Side-chain swaps in a minibinder against a Nocardia DUF4254 protein

A tryptophan on a target helix marks this site, among a second tryptophan, other nonpolar side chains and several arginines. The target is a DUF4254 domain-containing protein from Nocardia, and its partner is a 94-residue minibinder.

Target sequence: MADLLAPEKLLAAIVGHLDHDSPLVSGARELGDLHAALLPGYLDAPRRSTDLDEVTVRRQIAGVVELINSWAVFHLPRPTGARKHTHSLGEVISHVAKTFAEVWWTVRRADDEQLRHEAWFYLGQVREGYADLLADIRACRVELPLGIGLAP

Starting binder: GFSRAERERLKRELRERLLPGLRDIARARGLDPDEITEEMVDRIVDKIVDQSDDDDRDRPANLADQALHDARALVAVLSFASAEEGVEALEEVF

Here is the predicted structure of the unmutated complex.
């Protein structure tokens, strides 16, 4: 579908640069904030204080993933004969957001130029993996799981 | 933190390197470097200085080099319609 975010737009949403009323954009932004809250020393950099414990943060992450998956039900194709991917759209976006939060956390703390380089390189690898998946989705070569299975 | 005088000196030295460095990054991406103003750069400088620890206070050139390296890496993975949007995105990250 045309509504999926290109890799650079997804990362812009995660960092809070995009201001659109889309579940993908708002979900990506929230996942960025939530994954950052799980990292050691988060209080050193927050715009606001948070008292959220890890269990609550992880529950909120799961909730955002489910919202993105619900969006995907109506917006992703279900191509006949496509290879089945192992992760839902929400899980894919959450992984990118987690990766950005971890890379930025590392870069801010690293004195070692090699560690800073490796962190940025790793983000580039995850970005390219998302780009490849997006291309596969748009070419109908892969179908993503659309969410947690419905119980009767 | 920094004394008042040390803080102002660090900000001035960071601005002197970051403004032309960010303008060079915009130019390399085909964006208008003149959209990047001293005011916009000052907001990024303020965030860098507010986040600096005591070990970084003695090396303002190192802080500027790290910030420009990180800015180049960030703009390589992000998308902007203008240089102004680019600086706004950097401000959100820093």
């Amino acid at each position: 579908m045309a509504d999926l975010l290109a890799p650079e737009k997804l990362l812009a949403a995660i960092v809070g640069h995009l201001d659109h009323d889309s579940p993908l954009v708002s979900g990506a932004r929230e996942l960025g904030d939530l994954h950052a809250a799980l990292l050691p020393g988060y209080l050193d950099a927050p715009r606001r204080s948070t008292d959220l414990d890890e269990v609550t943060v992880r529950r909120q992450i799961a909730g955002v993933v489910e919202l993105i998956n619900s969006w995907a039900v109506f917006h992703l194709p279900r191509p006949t004969g496509a290879r089945k991917h192992t992760h839902s759209l929400g899980e894919v976006i959450s992984h990118v957001a987690k990766t950005f939060a971890e890379v930025w956390w590392t870069v801010r703390r690293a004195d070692d130029e090699q560690l800073r380089h490796e962190a940025w390189f790793y983000l580039g690898q995850v970005r390219e993996g998302y780009a490849d998946l997006l291309a596969d989705i748009r070419a109908c070569r892969v179908e993503l799981p659309l969410g947690i299975g419905l119980a009767p | 933190g920094f004394s008042r005088a040390e803080r102002e000196r660090l900000k001035r030295e960071l601005r002197e390197r970051l403004l032309p460095g960010l303008r060079d990054i915009a130019r390399a991406r085909g964006l208008d470097p003149d959209e990047i103003t001293e005011e916009m750069v000052d907001r990024i400088v303020d965030k860098i200085v507010d986040q600096s620890d005591d070990d970084d206070r003695d090396r303002p050139a190192n802080l500027a080099d790290q910030a420009l390296h990180d800015a180049r890496a960030l703009v390589a993975v992000l998308s902007f319609a203008s240089a102004e949007e680019g600086v706004e995105a950097l401000e959100e990250v820093f």

At the start, binder helix 3 lies against that tryptophan, target W120, while helix 4 reaches target V15, H17 and W104. All structures and effects here come from computation, with none measured experimentally. Each variant makes swaps in the binder and is compared with the reference, the best design so far.

1. What does Q66E/D70L/V77N do to the starting design? Prediction: the effect is strongly negative. In the reference, these helix 3 residues all meet the target: Q66 rests on target R116, V77 on target L11 and R127, and D70 forms a salt bridge with target R116 and a hydrogen bond to target W120. The variant has no reliable modelled placement, so it is unclear which swap matters most.

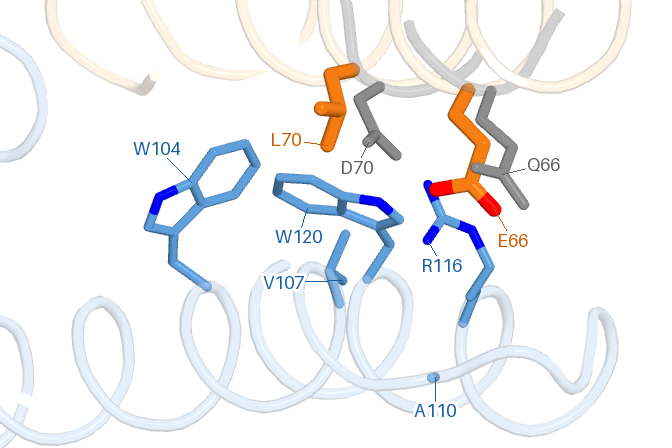
D70L and Q66E overlaid on the reference pose near target W104, R116 and W120, with old side chains gray, new ones orange and target residues blue. These views use one predicted model apiece and draw its polar contacts as dashes; a bond that most other predictions lack is treated as absent in the text.

2. How does H69V/V93Y fare? Prediction: it has a large negative effect. Binder H69 only grazes target W120, whereas binder V93, on helix 4, nestles against target V15, F100 and W104. Tyrosine may be too bulky for that nonpolar patch, but no dependable complex emerges to confirm it.

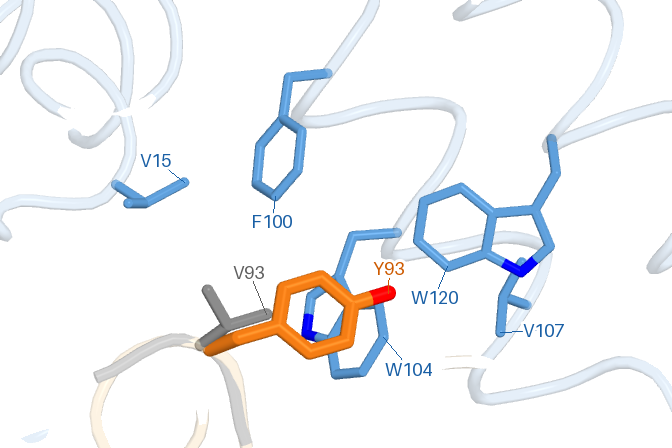
V93Y overlaid on the reference pose beside target V15, F100 and W104.

3. What follows from D70L/E85D? Prediction: a strongly negative effect, with no settled docking. Leucine cannot make the polar bonds of binder D70 to target R116 and W120, and nothing here obviously replaces them. Binder E85, on helix 4, merely brushes target H17, though its swap may also contribute.

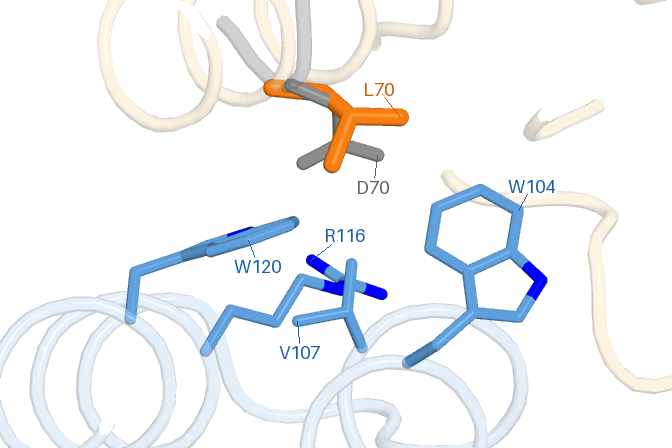
D70L beside target W104, V107, R116 and W120.

4. What is the effect of L74W/A76W on helix 3? Prediction: negative, by a wide margin. Binder L74 sits against target F100 and W120, while binder A76 has no lasting contact. The variant cannot be placed with confidence, and crowding by the large indole rings is one possible reason.

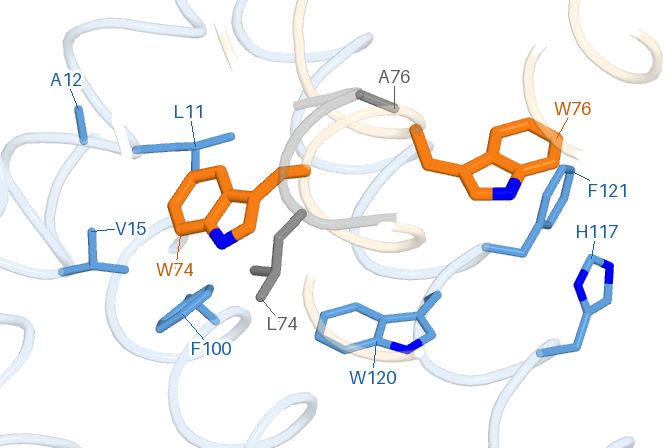
L74W and A76W with target L11, F100, W120 and F121.

5. How does D70E/E91T compare? Prediction: the effect is sharply negative, and the binding geometry is uncertain. Binder E91 makes no steady contact, which points toward position 70. Glutamate keeps the charge, but its extra methylene may misalign the carboxylate between target R116 and W120.

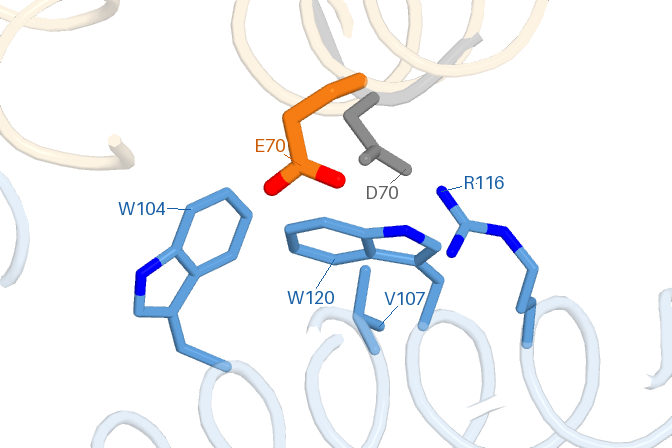
D70E overlaid on the reference pose near target W104, R116 and W120.

6. What happens with Q66G/E85L/V93M? Prediction: together they have a large negative effect. Glycine removes the side chain lying on target R116 and tends to loosen helices. Leucine replaces an acid near target H17, and methionine brings a longer, flexible chain to the patch around target F100. Without a trustworthy pose, these changes cannot be weighed separately.

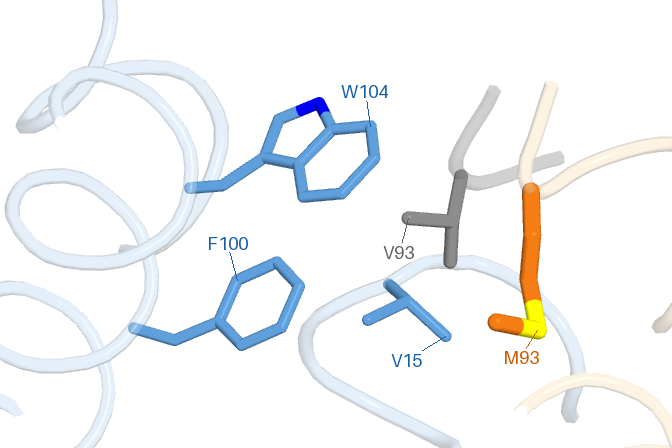
V93M overlaid on the reference pose with target V15, F100 and W104.

7. Where does E38D/Q66F/L78R lead? Prediction: to a strongly negative effect and no convincing placement. Binder E38, on helix 2, has no steady target partner, and binder Q66 leans on target R116. Binder loop residue L78 covers target L11 and A12, a nonpolar surface that probably suits a charged arginine poorly.

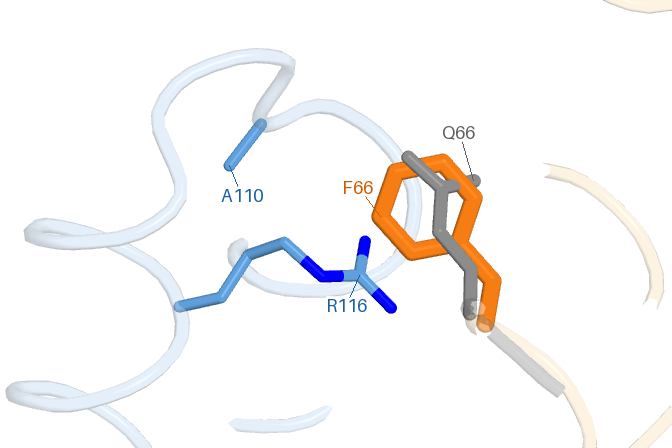
Q66F overlaid on the reference pose near target A110 and R116.

8. What does V77H/V93I do? Prediction: the effect is strongly positive, and this variant replaces the starting design as the reference. Where binder V77 touches target L11 and R127, histidine lies against target L11, W120 and L123. Binder I93 keeps target V15 and W104 but lacks valine's contact with F100 and its backbone hydrogen bond to W104. Binder L74 also gains contact with target W104. Fuller packing around the tryptophans may explain the gain, although neither swap is tested alone.

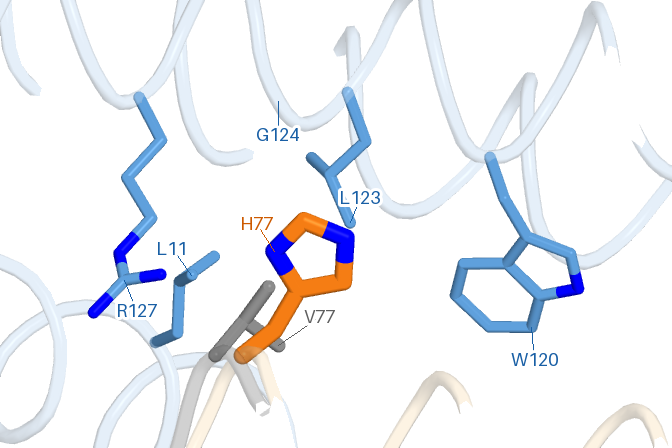
V77H among target L11, W120, L123 and R127.

9. How does H69F/A73I/H77D affect the new reference? Prediction: its effect is heavily negative. In the reference, all three binder positions are near target W120, with H69 only just in reach. Aspartate at 77 would put a charge where the histidine ring meets nonpolar target L11 and L123. That is a plausible cost, but the variant gives no reliable structure to inspect.

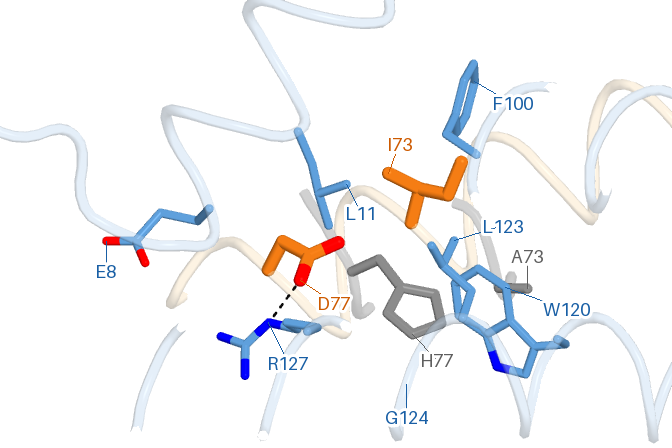
H77D and A73I with target L11, W120, L123 and R127.

10. What comes of H69S/D70L/A73F? Prediction: a positive effect, so these swaps join V77H/V93I in the reference. Binder S69 forms a hydrogen bond to target W120, which histidine hardly reaches. Binder L70 packs between target W104 and W120 without aspartate's polar bonds, and binder F73 extends alanine's contact with target W120 to L11 and L123. The binder also shifts: its N62 and D65 now bond to target R116, its Q66 moves from target R116 to V107, and its L74 leaves target F100 and W104. Other residues thus take over the polar roles of binder D70, which may be why D70L is accommodated here, unlike in variants 1 and 3.

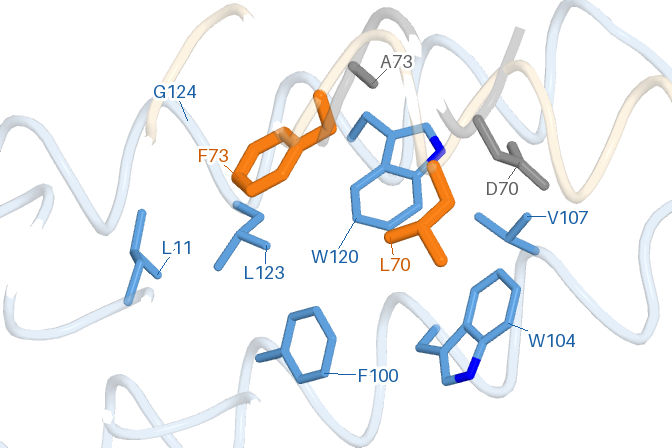
D70L and A73F among target L11, W104, W120 and L123.

11. What results from Q66F/F73V? Prediction: the effect is large and negative, leaving the pose unresolved. In the reference, binder Q66 donates hydrogen bonds to the backbone of target R108 and A110, which a phenylalanine side chain cannot do. Valine at 73 is probably too short to span target L11, W120 and L123 as the ring does.

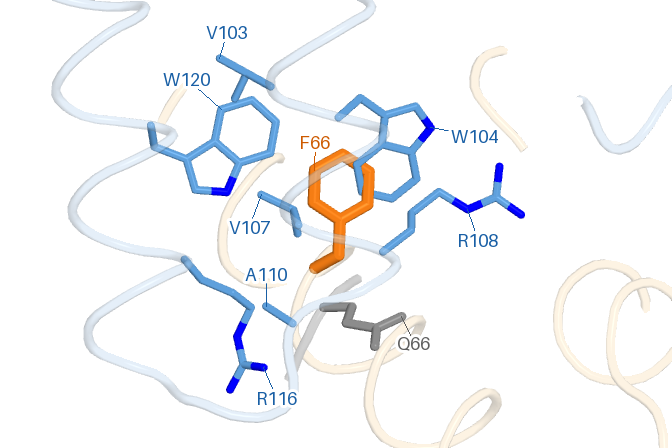
Q66F overlaid on the reference pose near target V107, R108 and A110.

12. How does Q51T/F80Y/A89G perform? Prediction: the effect is negative. Binder loop residue 80 goes from skimming target H17 to packing and hydrogen bonding with it, and binder G89 trades alanine's packing there for a backbone hydrogen bond. However, binder E85 loses its own hydrogen bond and packing with that histidine, and position 51 on helix 2 loses a faint touch on target R108. The new contacts apparently do not repay those displaced.

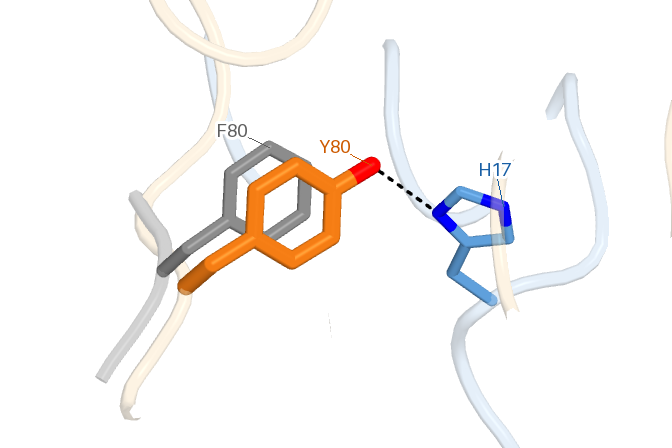
F80Y beside target H17.

13. What is the outcome of Q51M/F73M/H77S? Prediction: a markedly negative effect, with no dependable binding arrangement. Binder Q51 is marginal to the interface, so the other swaps are likelier causes. Methionine removes the flat ring against target W120, and serine may be too short to keep histidine's hydrogen bond and packing with target R127, its partner in this reference.

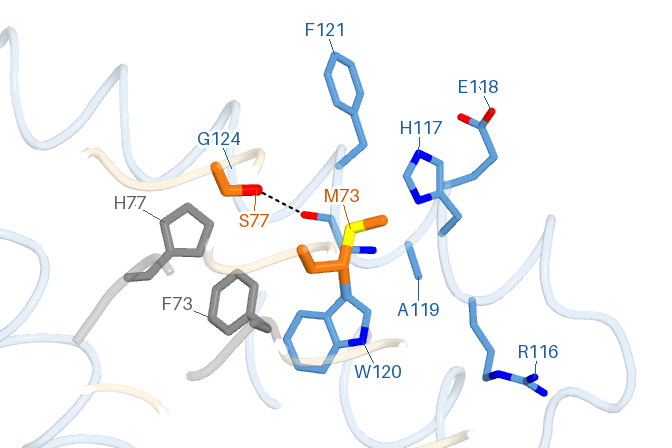
F73M and H77S with target R116, W120, F121 and G124.

14. What does Q66E/H77I/I93V change? Prediction: the effect is strongly negative. Binder E66 still touches target R108 but loses V107 and the backbone hydrogen bonds, consistent with a carboxylate being unable to donate them. Binder I77 leaves target R127 for L11, and the smaller binder V93 no longer reaches target F100. Elsewhere, binder N62 loses its bond to target R116 and binder F73 loses target L11, while binder L78 gains target E8. The cost seems spread across the interface.

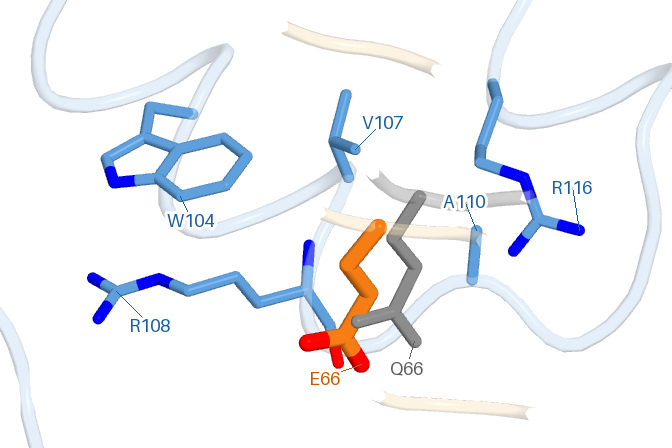
Q66E near target V107, R108, A110 and R116.

15. How does L78E/F94L turn out? Prediction: the effect is negative and large, and the model finds no secure placement. Glutamate would bring charge to target L11 and A12, as arginine would in variant 7. Leucine removes the binder's terminal aromatic ring from target W104, so either swap could be responsible.

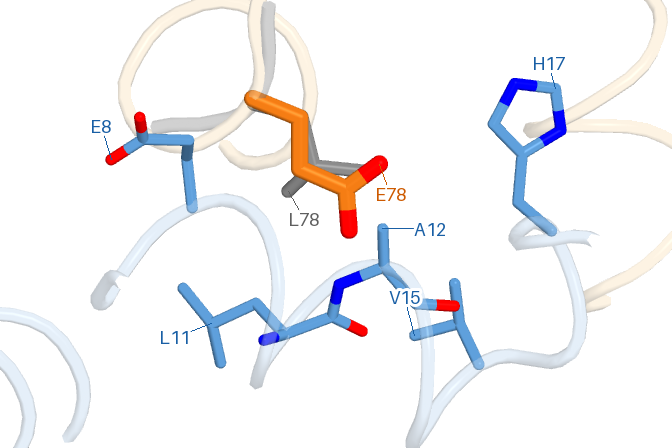
L78E overlaid on the reference pose near target E8, L11 and A12.

The best design overall is variant 10, which carries H69S/D70L/A73F/V77H/V93I. It is predicted to be far better than the start, and its interface is modelled with confidence.

Final binder: GFSRAERERLKRELRERLLPGLRDIARARGLDPDEITEEMVDRIVDKIVDQSDDDDRDRPANLADQALSLARFLVAHLSFASAEEGVEALEEIF

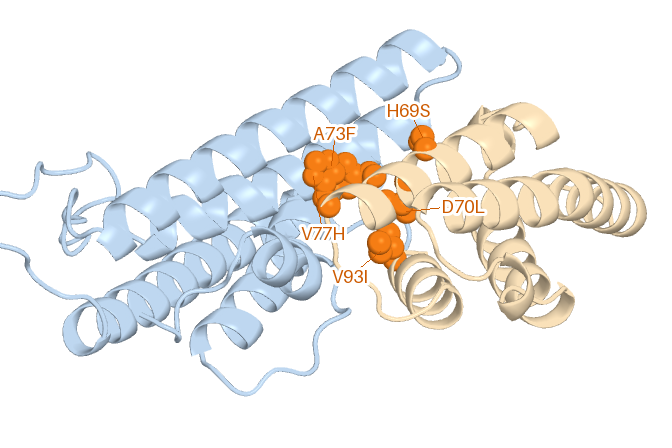
The whole final complex, with the target pale blue, the binder pale orange and side chains that differ from the start as orange spheres.

The predictions favor a nonpolar core over target W104 and W120. Binder L70 lies against both, an aromatic F73 reaches target L11 and L123, and binder I93 and F94 cover the W104 side. Binder L78 extends the nonpolar surface onto target L11 and A12.

Around that core, they favor matched polar partners: binder N62 and D65 for target R116, a hydrogen bond donor at 66 for the backbone of target R108 and A110, a small hydroxyl at 69 for target W120, histidine at 77 for target R127, and binder E85 with A89 for target H17.

They disfavor variants with charge at binder position 78, smaller or nonaromatic replacements for F73 and H77, tyrosine or methionine at 93, paired tryptophans at 74 and 76, or loss of glutamine at 66. Replacing binder D70 is favored only where other residues engage target R116 and W120. Because every variant combines swaps, these preferences are firmest for the combinations shown.